Interviewer: The binder covers a patch of strands and neighbouring loops on the tail terminator from Bacillota. It is a minibinder of 71 residues.

The target sequence is: MDYNLILSAVQHILLTDEELENLLGEVRVVKGPRRPESWDGKNCFTCHVLSNPRDADFKTHNGTFRVNHYCPNYADGNANVELMGKVTARLTEILDDVKPDITGYEVYDWAVEEPLGPLFDAQAPGEHYSSLSVSFFIKKE

The starting binder is: MTKEQREKRDKQIAKSKAIVGALAPEFDPEDLKIFENFLKVVSQAKSRKEVRKTLPAYLKILFRRIDLRKQ

Predicted starting complex, target first:
């Protein structure tokens, strides 16, 4: 299974969503767990596959991917819970129960799991992040 | 269980029934029995999480059986 196909579909959904653009201005999405340094102090998303276990017949995949939203703190250092909440709600709306076009695969289930956050990483003290896991069941054509 | 939690579970049950039910044109008589058992199990689920755990198990079984018949 080419994880890039899944992550490219997720990236496209996020990059083309007008409400996320309204909330954030520029929507920044990277495939993989690491952000470019030029995005320091900016709202951005990472997306990566957590699990994609192969079925015994090698045609079905029941897996999970994660979208992290990194959000700069308020000037006083507190998490921007209002923006983070709005972004998480919108991510849930555009990622739950969808059938993205994944070349060579049919999507049978695609469901948002309970979100986590705001979370804090002491190595990045100027921001907080939230994490949204999405489960999928797809079958190779 | 709150009203919101119950509604989320019931929505997931309906969705999961529709997903598996869409395969029905491909079912043989044994697949129909497997489908009937799926319907009983999801109807007894106490949470959205339980329904979501049940769905992939039955889809894997049914797809394997259908695909083997098409070989």

What is that surface like?

Designer: It mixes aromatic side chains, the target's Tyr108 and Phe137, with acidic ones such as Asp96, Asp97, Asp109 and Glu113. The binder meets it with helices 1 and 3. Every structure here, and every verdict on binding, comes from computation rather than measurement.

Interviewer: What does the binder swap p.Arg48Glu do, in helix 3?

Designer: It is predicted to leave binding about the same, so the starting design remains the running best. Arg48 forms a salt bridge with the target's Asp96 and a hydrogen bond to its Val112 backbone. Glutamate keeps neither, which suggests those links contribute little overall.

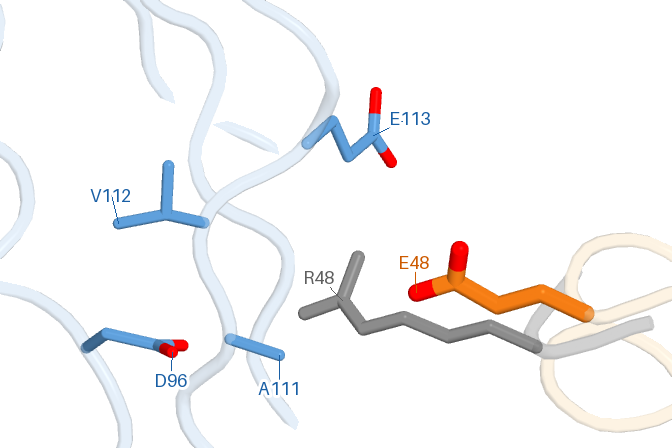
The p.Arg48Glu swap near target Asp96 and Val112, with the old side chain gray, the new one orange and target residues blue. Dashes in these pictures mark polar contacts in a single prediction; the text goes by what most predictions agree on, which may be fewer bonds.

Interviewer: And p.Pro56Ile, in the same helix?

Designer: This is predicted to strengthen binding greatly, and it becomes the running best. Proline rests against the target's Asn62 and Phe137; isoleucine keeps Phe137, while the binder's Leu59 gains contact with target Tyr108. Removing a proline probably steadies the helix, and the branched hydrocarbon suits an aromatic neighbour.

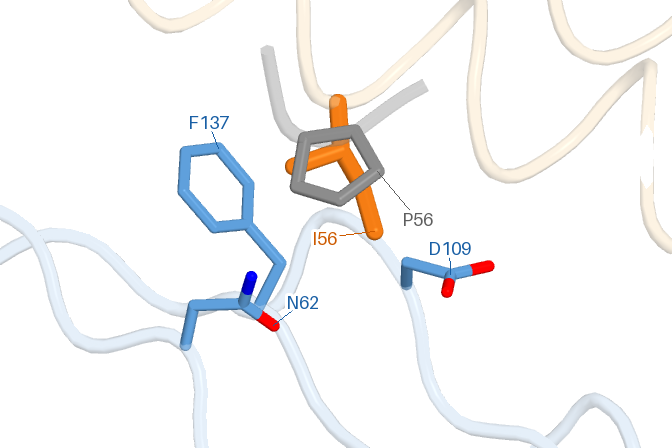
The p.Pro56Ile swap with target Asn62, Asp109 and Phe137.

Interviewer: What about p.Arg48Tyr?

Designer: It is expected to help, and joins Ile56 in the running best. Tyrosine gives up arginine's links and only grazes the target's Asp96, Asp97 and Ala111. However, the binder's Lys8 now pairs with target Asp96, and its Lys49 with target Glu113, so the benefit may be indirect.

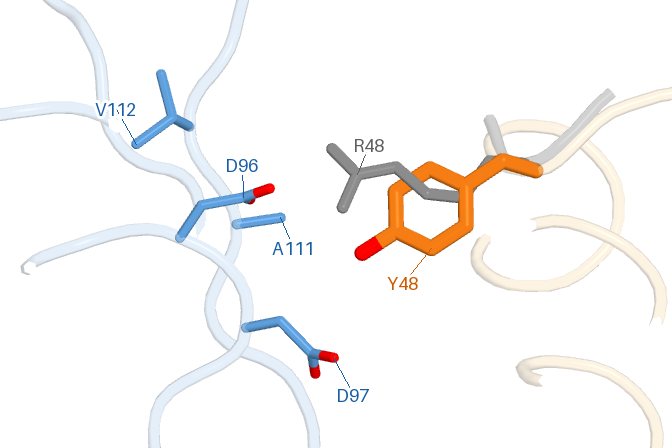
The p.Arg48Tyr swap with target Asp96, Asp97 and Ala111.

Interviewer: How does p.Phe63Trp fare, further along helix 3?

Designer: That design is predicted to bind far worse. Phe63 nestles against the target's Tyr108, Phe137 and Lys139. Tryptophan also reaches target Phe58 and Thr60, but the binder's Lys49 and Arg52 lose target Glu113. The larger ring may unseat the other end of the helix.

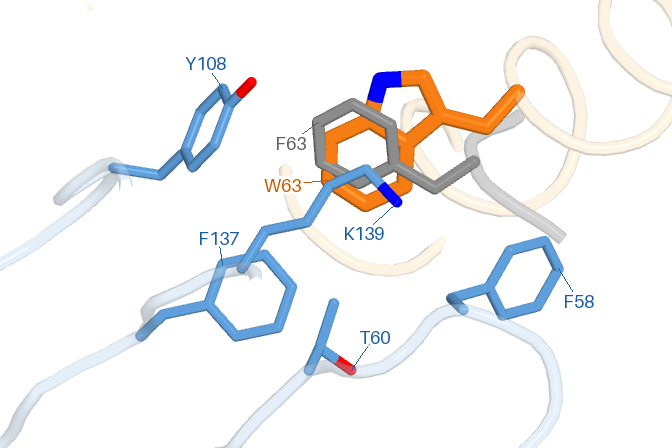
The p.Phe63Trp swap among target Phe58, Thr60, Tyr108, Phe137 and Lys139.

Interviewer: What happens with p.Ile56Phe?

Designer: It is predicted to weaken binding sharply. The ring keeps isoleucine's contacts with target Asp109 and Phe137 and adds Asn62, yet the salt bridges from the binder's Lys8 and Lys49 disappear. I infer that this spot suits a more compact side chain.

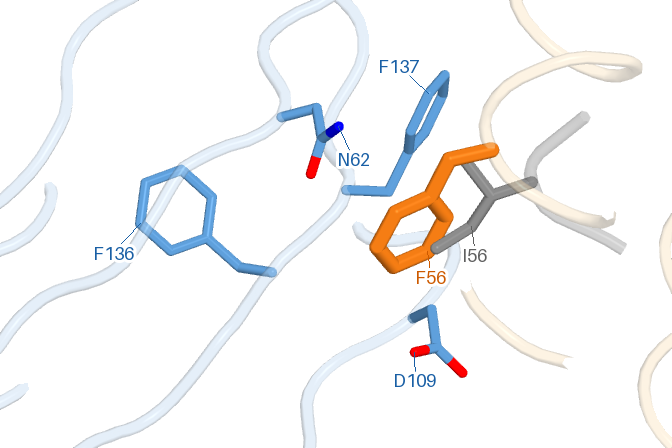
The p.Ile56Phe swap with target Asn62, Asp109 and Phe137.

Interviewer: And p.Asp67Gln, near the end of helix 3?

Designer: It is expected to hurt. Asp67 lies against the target's Phe58 and forms a salt bridge with its Lys139. Neutral glutamine holds on to neither, so the negative charge seems useful here.

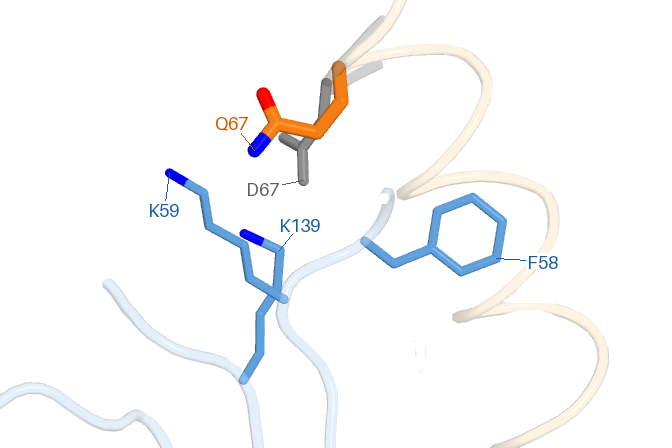
The p.Asp67Gln swap near target Phe58 and Lys139.

Interviewer: What does the trial of p.Tyr48Gln show?

Designer: The design is predicted to bind much worse. Tyrosine's light touch on target Asp96, Asp97 and Ala111 goes, along with the binder's salt bridges to Asp96 and Glu113. The ring may support those neighbouring pairs, since its own contacts hardly explain such a drop.

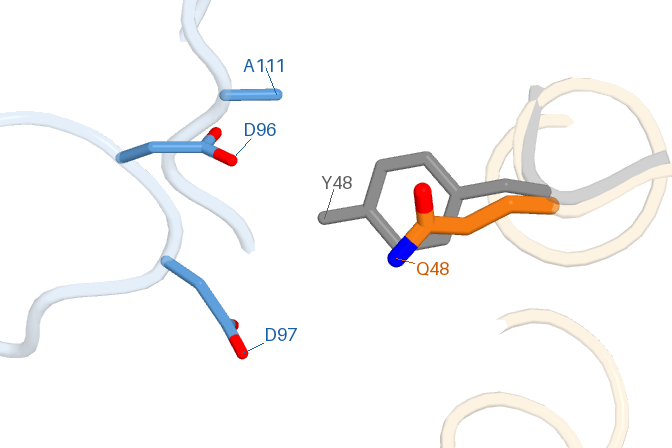
The p.Tyr48Gln swap with target Asp96, Asp97 and Ala111.

Interviewer: How about p.Arg64Glu, also in helix 3?

Designer: This is expected to hurt badly. Arg64 pairs with the target's Asp57, whereas glutamate finds no lasting partner, and the binder settles in a different position. Repulsion between the acids is a plausible cause.

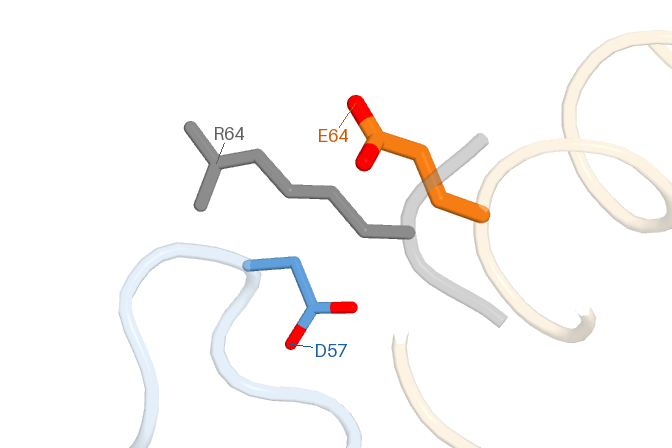
The p.Arg64Glu swap near target Asp57.

Interviewer: In helix 1, what does p.Lys8Asp do?

Designer: It is predicted to weaken binding severely. The lysine's salt bridge with target Asp96 vanishes, and aspartate makes no lasting contact. A negative charge probably sits poorly facing that acidic loop.

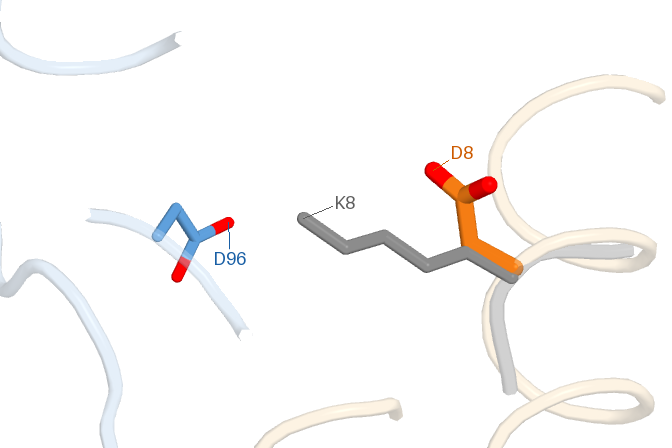
The p.Lys8Asp swap near target Asp96.

Interviewer: And p.Lys60Asp, in helix 3?

Designer: That version is predicted to bind far worse. Lys60 leans on the target's Phe137. Aspartate keeps that contact and forms a hydrogen bond to target Thr60, but it sits close to target Asp55, and the binder moves. The like charges probably outweigh the new bond.

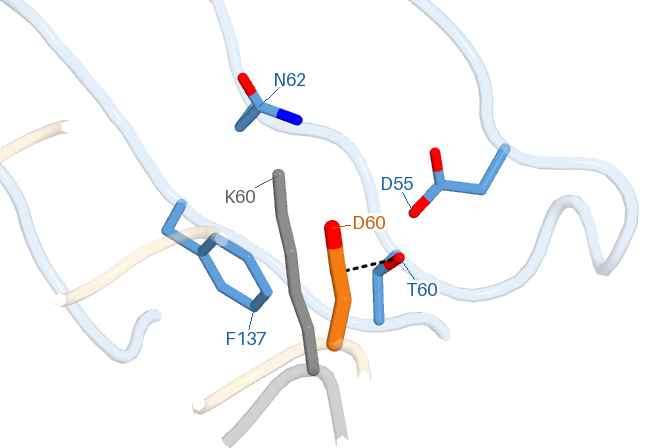
The p.Lys60Asp swap with target Asp55, Thr60 and Phe137.

Interviewer: What about p.Phe63Glu?

Designer: It is expected to hurt greatly. The prediction gives no reliable placement for the binder, so I cannot describe new contacts. Presumably a charged carboxylate cannot replace a nonpolar ring against the target's Tyr108 and Phe137, even with Lys139 nearby.

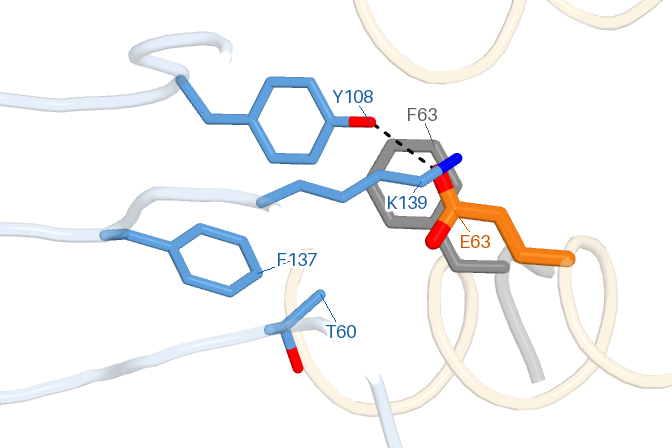
The p.Phe63Glu swap with target Thr60, Tyr108, Phe137 and Lys139.

Interviewer: How does p.Lys15His turn out, in helix 1?

Designer: The swap is predicted to weaken binding substantially. Lys15 forms a salt bridge with the target's Asp97. Histidine, shorter and mostly uncharged, makes no stable contact, and the binder's Lys8 loses target Asp96 too. Reach and charge both seem to matter.

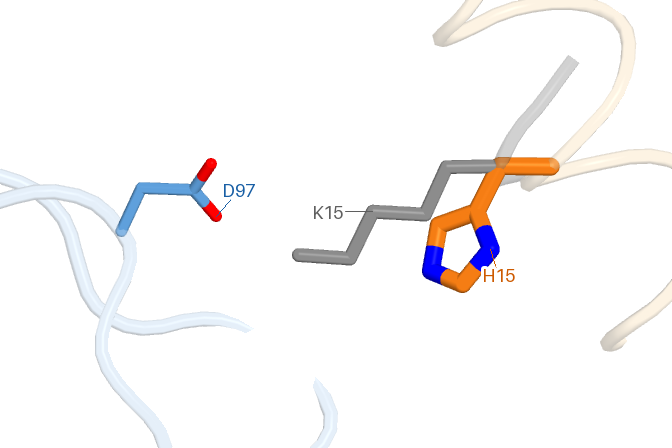
The p.Lys15His swap near target Asp97.

Interviewer: And p.Lys8Pro?

Designer: This design is predicted to bind worse. Proline cannot pair with target Asp96 and may disturb the helix. The penalty is smaller than with aspartate, which fits the idea that losing the positive charge costs something and reversing it costs more.

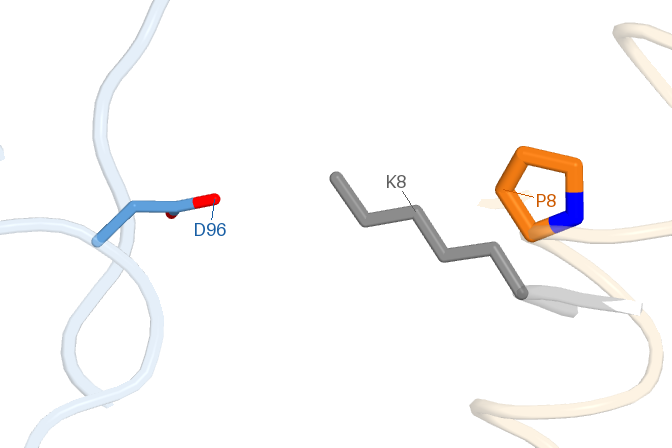
The p.Lys8Pro swap near target Asp96.

Interviewer: What does p.Arg64Asn do?

Designer: It is expected to hurt, though less than glutamate. Asparagine only brushes the target's Asp57, where arginine makes a salt bridge. A neutral side chain presumably avoids repulsion but still forfeits the attraction.

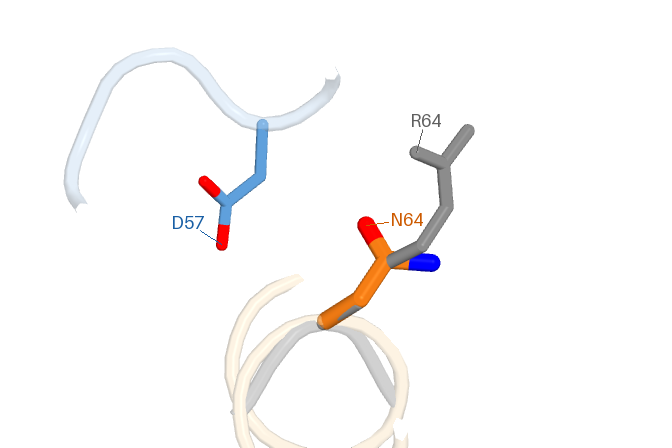
The p.Arg64Asn swap near target Asp57.

Interviewer: What about p.Arg52Tyr, in helix 3?

Designer: It is predicted to weaken binding greatly. Arg52 lies across the target's Asp109 and Ala111 and forms salt bridges with Asp109 and Glu113. Tyrosine instead meets target Ser135 and hydrogen-bonds to the Phe136 backbone as the binder repositions. These contacts apparently cannot replace a positive charge between acids.

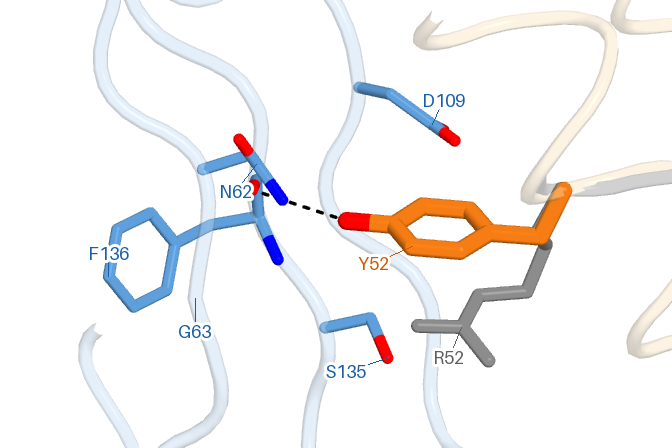
The p.Arg52Tyr swap with target Asp109, Ser135 and Phe136, the old binder overlaid on the new pose.

Interviewer: And the trial of p.Lys15Tyr?

Designer: The result is predicted to bind much worse. Tyrosine abandons the salt bridge with target Asp97 and merely skims target Lys99, Val107 and Tyr108. As with histidine, a ring seems a poor substitute for lysine's charged tip.

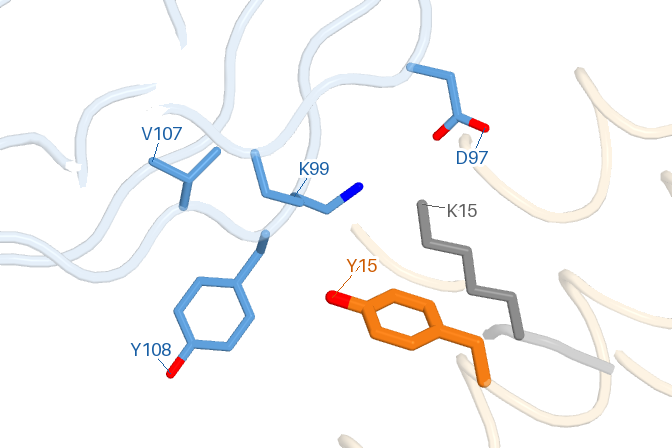
The p.Lys15Tyr swap with target Asp97, Lys99, Val107 and Tyr108.

Interviewer: How does p.Tyr48His fare?

Designer: It is expected to hurt, but less than glutamine. Histidine loses tyrosine's faint contacts with target Asp96, Asp97 and Ala111, while the neighbouring salt bridges survive. A smaller ring may do part of tyrosine's job, though the contacts leave the reason uncertain.

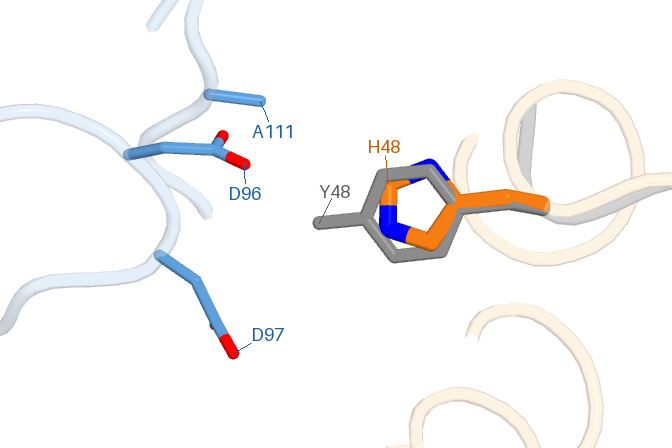
The p.Tyr48His swap with target Asp96, Asp97 and Ala111.

Interviewer: What happens with p.Arg52His?

Designer: This is predicted to weaken binding sharply. Histidine still lies against target Asp109 and Ala111 and hydrogen-bonds to Asp109, but arginine's salt bridges to Asp109 and Glu113 are gone. Together with the tyrosine result, that points to the long, charged side chain as what counts.

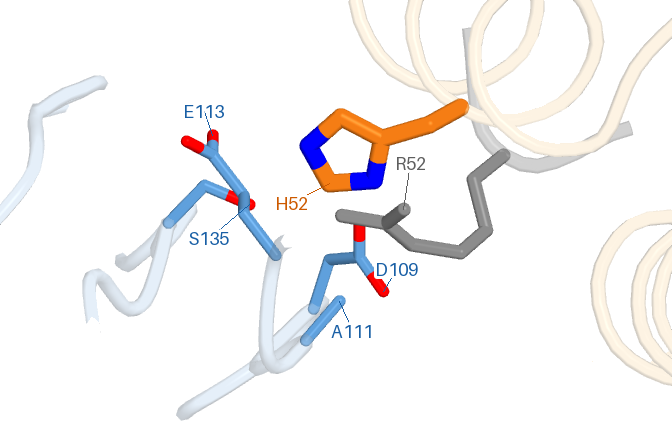
The p.Arg52His swap with target Asp109, Ala111 and Glu113.

Interviewer: And p.Leu55Lys, in the same helix?

Designer: It is predicted to strengthen binding and becomes the running best. Leucine scarcely reaches the target's Tyr108. Lysine hydrogen-bonds to that residue's backbone, lies along target Asp109 and forms a salt bridge with it. The binder's Gln12 also gains a hydrogen bond to target Asp97, although Arg64 loses target Asp57. A positive charge seems to suit this acidic edge.

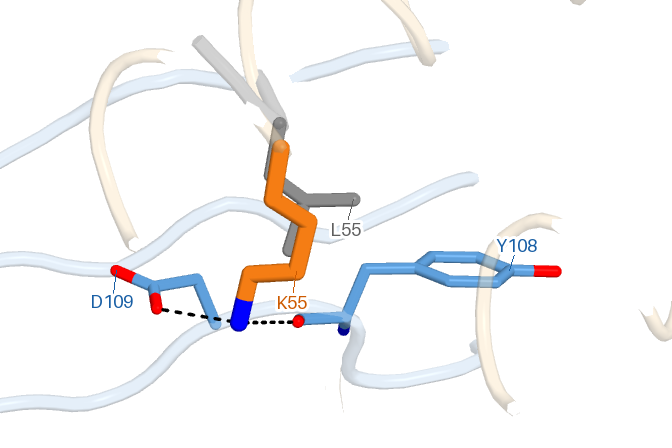
The p.Leu55Lys swap with target Tyr108 and Asp109.

Interviewer: Which design is best overall?

Designer: The one carrying p.Arg48Tyr, p.Leu55Lys and p.Pro56Ile. It is predicted to bind far better than the start, and its interface is modelled with confidence.

Its sequence is: MTKEQREKRDKQIAKSKAIVGALAPEFDPEDLKIFENFLKVVSQAKSYKEVRKTKIAYLKILFRRIDLRKQ

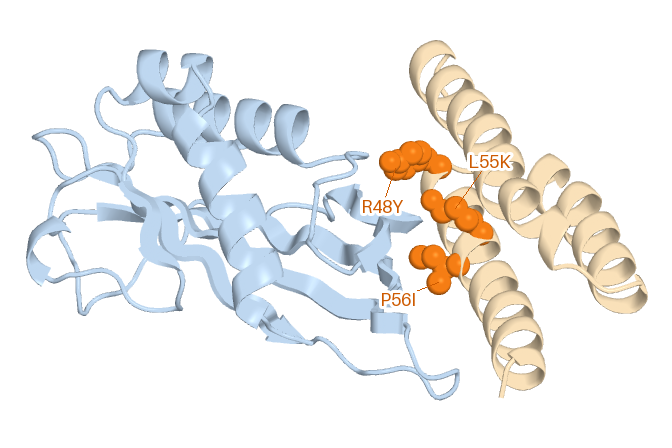
The final complex, with the target pale blue, the binder pale orange and side chains that differ from the start as orange spheres.

Interviewer: What does this target want from a binder?

Designer: The predictions favor a closely fitted nonpolar centre bordered by complementary charges. The binder's Ile56, Leu59 and Phe63 cover the target's Phe137, with Leu59 and Phe63 also meeting Tyr108. Position 56 does best with compact isoleucine and position 63 with phenylalanine.

Around them, long positive side chains face the target's acids: Lys8 to Asp96, Lys15 to Asp97, Lys55 to Asp109, Lys49 to Glu113, and Arg52 to both Asp109 and Glu113. The binder's Asp67 answers target Lys139. Tyrosine is favored at binder position 48 despite little direct contact, and so are Lys60 and Arg64, although the latter's salt bridge is absent from the final model.

The predictions argue against proline at binder positions 8 and 56, bulkier rings at 56 and 63, acids at 8, 60, 63 and 64, and rings in place of the charges at 15 and 52. Extra contacts at one position can come at the expense of salt bridges elsewhere, so a swap has to be judged across the whole interface.